The target is a hemerythrin-like domain-containing protein from Campylobacter, or possibly one domain of it. The binding site combines a helical face, bearing both acidic and aromatic side chains, with neighboring loops, one of which runs toward the C-terminus.

Target sequence: MEVKWSRDFSIKNMQLDKQHELIFEITNLANDLALNIQDNNTQHKNDLKQILVKLFQYIKIHFKDEEKFMESIDFPLIEEHKKSHQILVEKTKELLEHSDNIVKMSQELSILTKDWILDHFANEDLWIANFTKKPYTFKKSIIP

Starting design, a 92-residue minibinder: GSLSGLSLQELFRRVGRSVRRLVRVLEREGIEADDILELQNAHPILLIYTARGKISIDDAKEQLFELFSEMGYSSRQERVFRRLVREIFASQ

The effect of each mutation is inferred from predicted structures, so structures and outcomes alike are computed rather than measured.

Three binder helices meet the site. Helix 1 lies along the target's helical face near D115, D119 and W127. Helix 2 reaches from W127 to the target's loops around L77 and Y136, and helix 3 meets the target's K139 and I142. Below, residues numbered 70 or lower belong to the binder, and those numbered 75 or higher to the target. Each mutant is compared with its parent, the best design so far.

## A42W and I48M

Together, A42W and I48M seem to hurt predicted binding severely. In the parent, these helix 2 residues touch different patches: A42 rests against the target's Y136, and I48 against L77, E80 and W127. Tryptophan may be too bulky for a spot that holds a methyl group, but the mutant yields no reliable complex in which to check this.

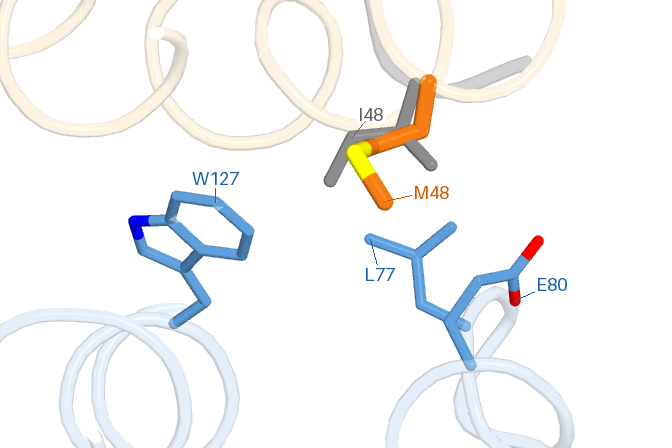
Binder mutation I48M beside target L77, E80 and W127, with the old side chain gray, the new one orange and target residues blue. Here and below, any dashes link polar atoms that lie close in one sampled model; the text counts only contacts that most of the models share.

## Y49E and L67Y

Judged against the parent, Y49E with L67Y confers greatly diminished predicted binding. Y49, on helix 2, hydrogen-bonds to the backbone of the target's P76 and lies against P76, L77, F138 and I143. Glutamate would bring charge into this nonpolar cluster, while tyrosine enlarges helix 3 residue 67 beside Y136. Either could be responsible, as no dependable binding mode emerges.

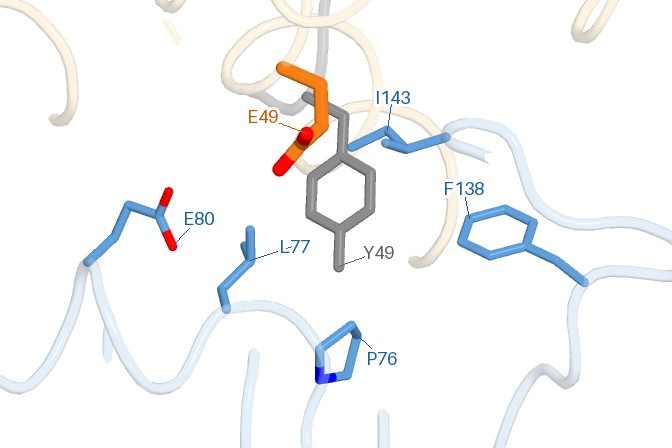
Binder mutation Y49E with target P76, L77, E80, F138 and I143.

## G16F and N41K

G16F and N41K are expected to make the binder bind far worse. G16, on helix 1, only grazes the target's N123 and W127, whereas N41, on helix 2, hydrogen-bonds to the backbone of N130 and K134. Lysine would probably fit these bonds poorly and adds positive charge near target lysines. The mutant cannot be placed with confidence, and the added phenylalanine may also matter.

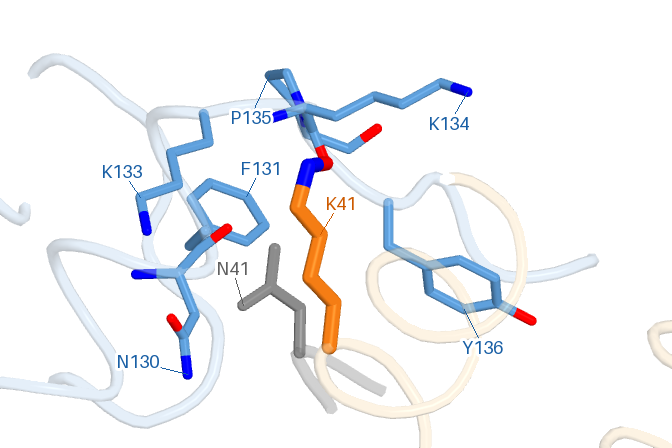
Binder mutation N41K with target N130, F131, K133, K134, P135 and Y136.

## A42T and E66Q

The predicted effect of A42T with E66Q is unfavorable. Threonine keeps alanine's contact with the target's Y136, and residue 66, on helix 3, remains at the fringe of K139. Elsewhere, Y49 loses its packing against P76, and Q63 its hydrogen bond to the K139 backbone. A branched side chain at 42 may disturb how the binder sits on these loops.

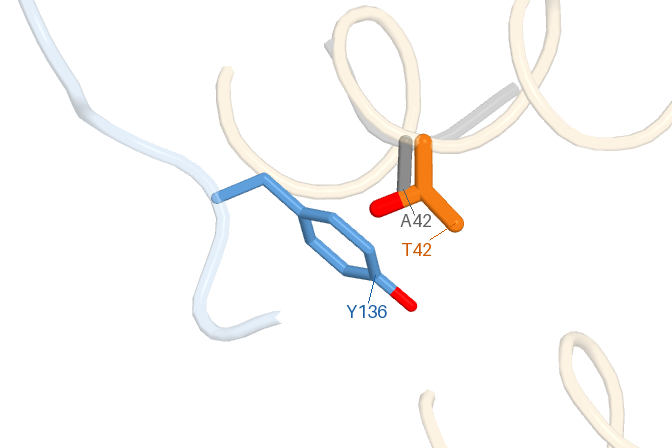
Binder mutation A42T beside target Y136.

## I55V and E66D

With I55V and E66D, binding is predicted to get neither stronger nor weaker. Both mutations shorten a side chain by one carbon. Valine, in a binder loop, still reaches the target's I142, while aspartate gives up a marginal contact with K139. The salt bridge from E70 to K139 also disappears, suggesting that it is dispensable. The parent is retained.

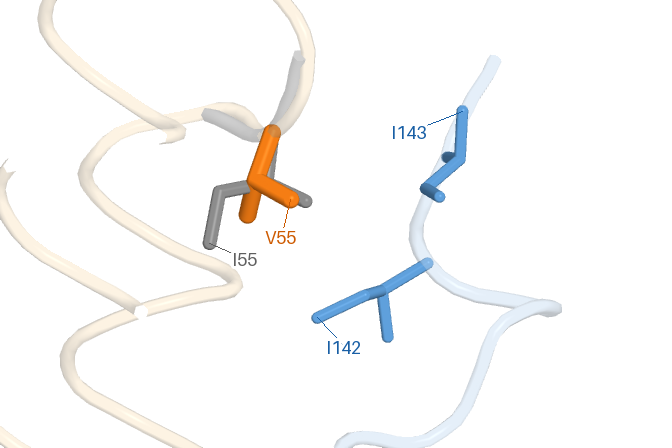
Binder mutation I55V with target I142 and I143.

## V15I and I48D

V15I and I48D presumably leave the binder on par with the parent in modelled binding. On helix 1, isoleucine makes less contact with the target's W127 than valine does. D48 gives up L77 and E80, but keeps W127 and hydrogen-bonds to it. The binder shifts, with L8 moving from K83 and S84 to D119, so the tie may reflect a different arrangement that accommodates the charge. Neither mutation is kept.

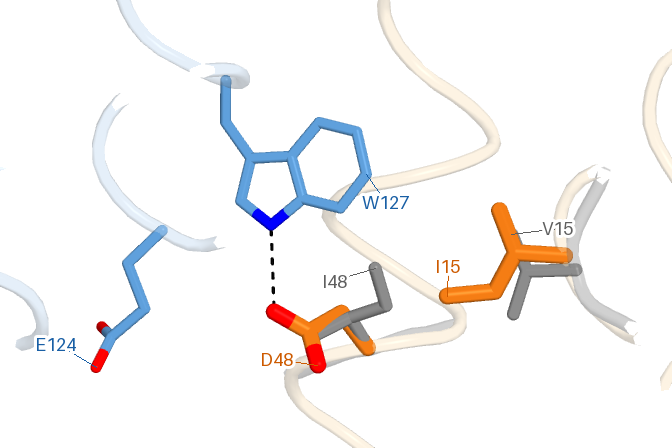
Binder mutations I48D and V15I with target E124 and W127, the old binder overlaid on the new pose.

## R13E and Y49I

R13E with Y49I appears to do great harm to predicted binding. R13, on helix 1, forms salt bridges with the target's D115 and D119; glutamate removes them and sets a like charge near D119. Isoleucine at 49 retains only F138 among tyrosine's partners and cannot make its backbone hydrogen bond. Both losses are plausible causes, and their shares cannot be separated.

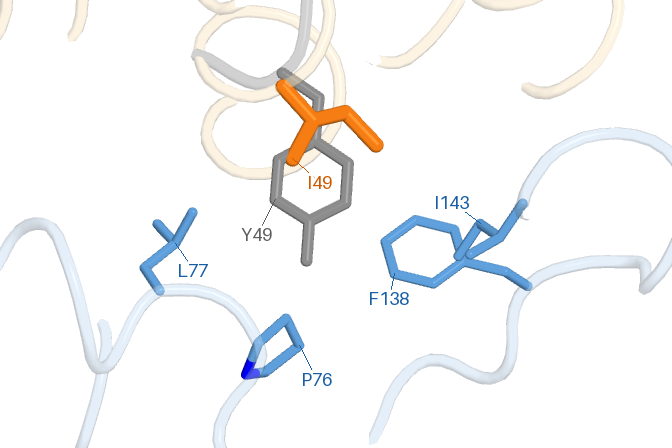
Binder mutation Y49I with target P76, L77, F138 and I143.

## D59I and Q63F

Relative to the parent, D59I and Q63F confer weaker predicted binding. Both lie on helix 3. Q63 hydrogen-bonds to the target's Y136 and the backbone of K139, whereas phenylalanine only rests against F138 and I142. Isoleucine at 59, although nonpolar, makes less contact with I142 than aspartate does. The added hydrophobic surface apparently fails to repay the lost hydrogen bonds.

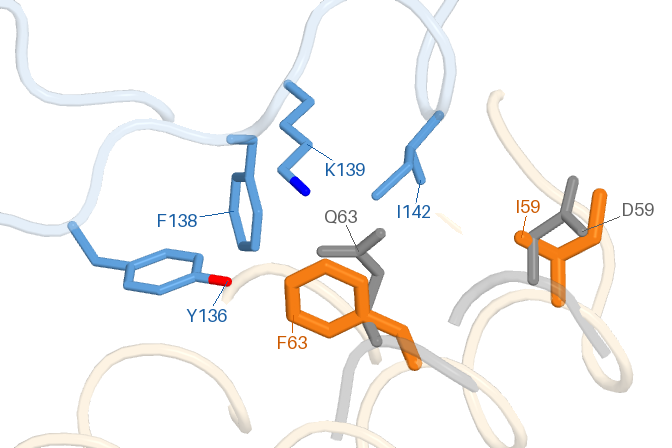
Binder mutations Q63F and D59I with target Y136, F138, K139 and I142.

## A42S and D59V

A42S and D59V make the binder bind worse in the prediction. Each new residue keeps its partner, the target's Y136 for serine and I142 for valine, while I45 loses F131 and Q63 no longer packs against K139. These modest differences do not clearly explain the decline. Both serine and valine are, however, poorer helix formers than alanine.

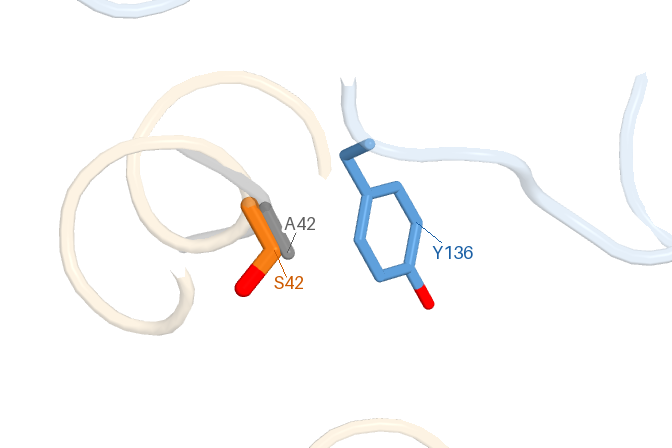
Binder mutation A42S beside target Y136.

## L37Y and E66Q

The computed effect of L37Y with E66Q is unfavorable. On helix 2, tyrosine preserves leucine's contacts with the target's N130, K133 and K134 and adds a hydrogen bond to the N130 backbone. Q66 remains peripheral. Farther away, Y49 loses I143 and I55 loses I142, so the local gain may be outweighed by looser contact with the target's tail.

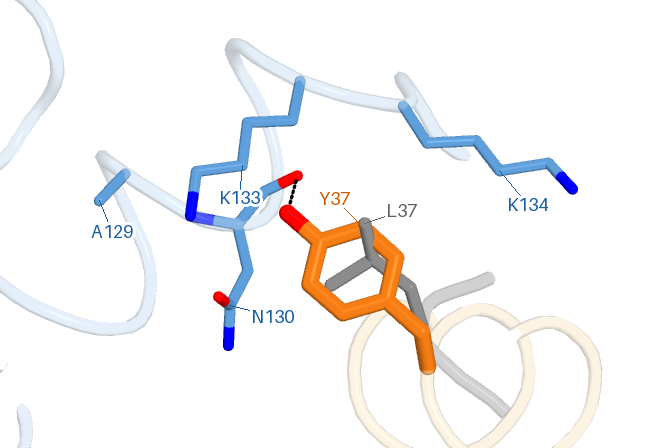
Binder mutation L37Y with target A129, N130, K133 and K134.

## A42M and Q63M

The likely effect of A42M and Q63M is weaker predicted binding. M42 reaches past the target's Y136 to F138. M63 also touches F138, but gives up both of glutamine's hydrogen bonds, and Y49 loses its packing on P76 and F138. As with Q63F, a nonpolar residue at 63 accompanies a decline, which points toward a need for polar pairing there.

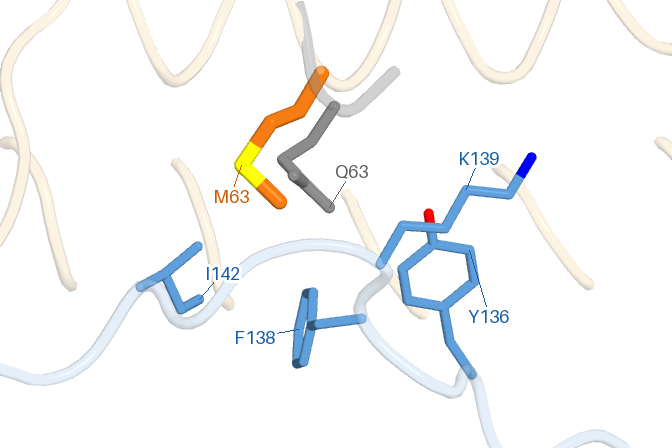
Binder mutation Q63M with target Y136, F138, K139 and I142.

## A42L and P44Q

A42L with P44Q is predicted to leave the binder far inferior to the parent. Leucine extends to the target's F138 as well as Y136, and glutamine keeps proline's contact with W127, yet Y49 loses packing on P76 and I143. Removing proline may reshape helix 2. Each replacement of A42 has now accompanied a decline, suggesting that alanine suits this spot, although none is tested alone.

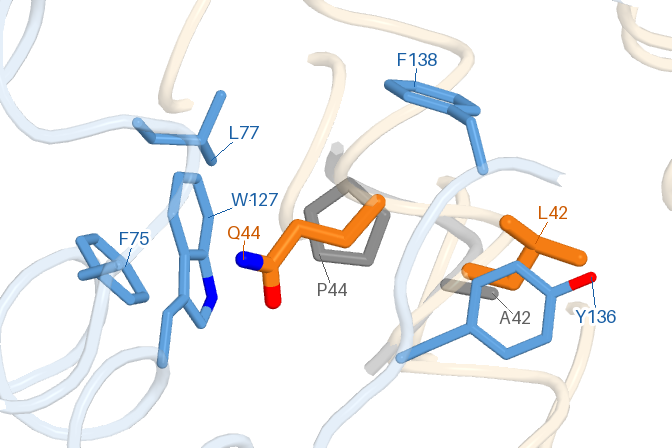
Binder mutations P44Q and A42L with target F75, L77, W127, Y136 and F138.

## F12I and E38A

F12I and E38A seem to help predicted binding. On helix 1, isoleucine keeps phenylalanine's contacts with the target's E124 and W127 and trades E80 for N123, while L8 picks up E80. On helix 2, alanine still touches K134. The smaller residue at 12 may let helix 1 settle more comfortably, though either mutation could supply the gain. This mutant becomes the parent.

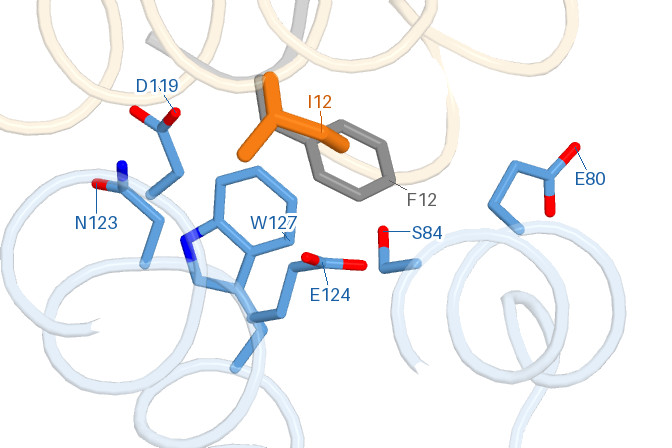
Binder mutation F12I with target E80, S84, D119, N123, E124 and W127.

## Q9Y and K54V

Judged against the new parent, Q9Y and K54V confer no appreciable change in predicted binding. Here Q9, on helix 1, only skirts the target's D115 and D119; tyrosine lies against the first and hydrogen-bonds to the second. Loop residue 54 stays marginal to I142, I143 and P144, and I55 loses I143. The extra hydrogen bond brings no evident net benefit, and the parent stands.

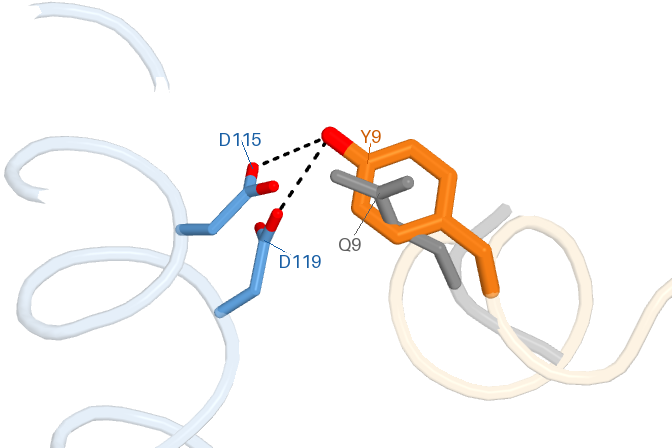
Binder mutation Q9Y with target D115 and D119.

## N41L and L67D

N41L and L67D are expected to make the binder bind much worse. Leucine contacts the target's F131 and Y136 but cannot form asparagine's hydrogen bonds to the backbone of N130 and K134. Aspartate at 67 gains a hydrogen bond to Y136, which leucine only brushes. Leaving the target's backbone without its polar partner at 41 is a plausible cause, though the new charge may contribute.

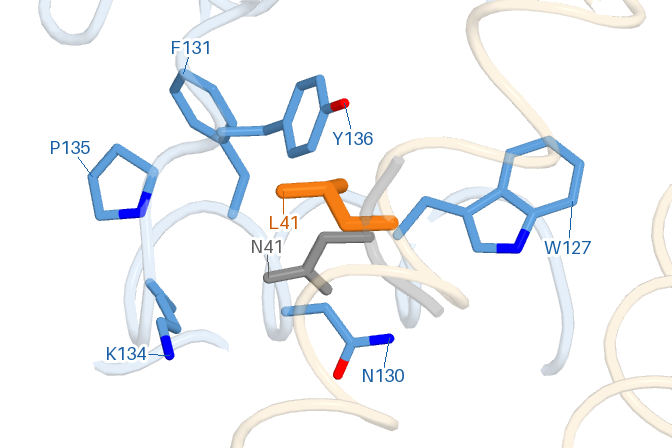
Binder mutation N41L with target W127, N130, F131, K134, P135 and Y136.

## D34L and R52F

The predicted effect of D34L with R52F is strongly unfavorable. These helix 2 residues have only glancing contacts, D34 with the target's K134 and R52 with E80, and the mutant gives no trustworthy complex. Such slight contacts do not explain so large a loss. Each mutation does remove a charge complementary to its target neighbor, and either might affect the binder's own fold.

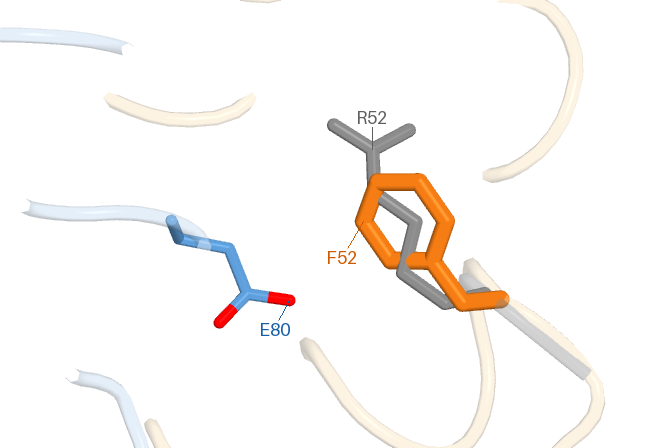
Binder mutation R52F near target E80, with the mutant overlaid on the parent's pose.

## V15D and N41L

With V15D and N41L, binding is predicted to get far weaker. Aspartate replaces a nonpolar contact with the target's W127, and leucine again removes the side chain that bonds to the target backbone. No credible pose is found. A second large decline with N41L strengthens the case for a polar residue at 41, without clearing V15D.

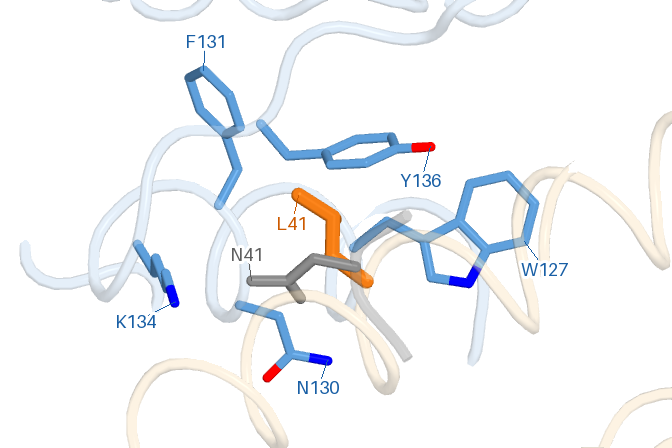
Binder mutation N41L with target W127, N130, F131, K134 and Y136.

## N41S and L67G

N41S and L67G presumably make the binder superior to the parent in modelled binding. Serine keeps the hydrogen bond to the backbone of the target's K134, loses that to N130, and packs against both residues. I45 regains F131. Glycine removes a side chain that scarcely reaches Y136. Set beside lysine and leucine, serine suggests that 41 favors a compact polar group, though L67G may share the credit. This mutant becomes the parent.

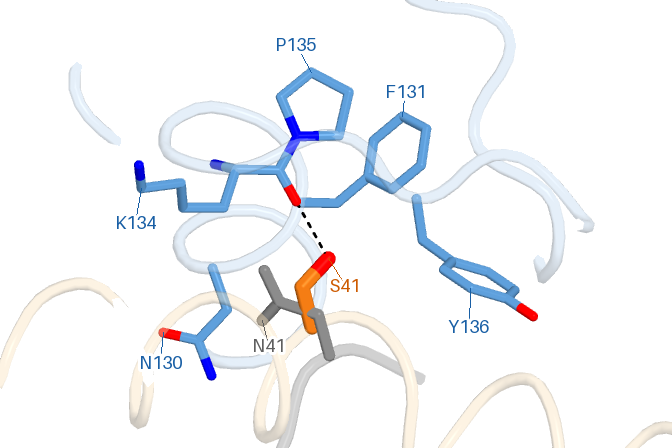
Binder mutation N41S with target N130, F131, K134, P135 and Y136.

## Q9R and Q63E

Q9R and Q63E seem not to matter for predicted binding. Arginine keeps this parent's hydrogen bond from residue 9 to the backbone of the target's D115, but loses W116. Glutamate loses F138 and the bond to the K139 backbone, yet still hydrogen-bonds to Y136. Phenylalanine and methionine cannot, so the Y136 bond may be the more valuable one. The parent is retained.

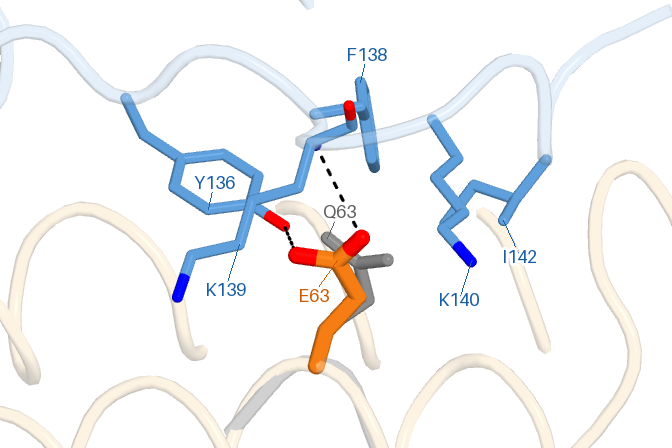
Binder mutation Q63E with target Y136, F138, K139, K140 and I142.

## The resulting design

The best design carries F12I, E38A, N41S and L67G. It is predicted to bind far better than the starting design, with a confidently modelled interface.

Final sequence: GSLSGLSLQELIRRVGRSVRRLVRVLEREGIEADDILALQSAHPILLIYTARGKISIDDAKEQLFEGFSEMGYSSRQERVFRRLVREIFASQ

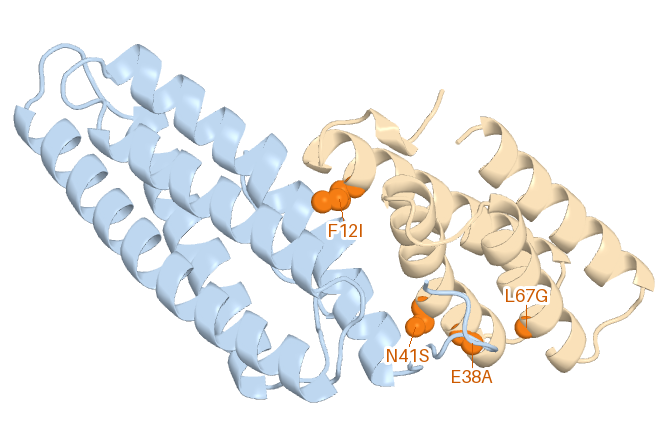
The whole final complex, with the target pale blue, the binder pale orange and side chains that differ from the start as orange spheres.

## What the target wants

Because mutations come in pairs, single-position preferences remain inferences. On the target's helical face, the predictions favor arginine at binder position 13 against D115 and D119, and nonpolar contacts with W127 from I12, V15, P44 and I48. Aspartate at 48 is tolerated, but with a shifted pose.

At the target's loops, they favor I45 and Y49 against P76 and L77, with the tyrosine supplying both a broad ring and a backbone hydrogen bond. Position 41 appears to need a small polar side chain that bonds to the K134 backbone, position 42 an alanine against Y136, and position 63 a glutamine or glutamate that hydrogen-bonds to Y136. Positions 9, 54 and 55 accept the changes tried, and 38 and 67 can be small.

The predictions argue against negative charge at 13, replacing A42 or Y49, and exchanging the polar or charged residues at 34, 41, 52, 59 and 63 for hydrophobic ones. Overall they favor compact side chains that preserve polar pairing over larger ones that add a local contact.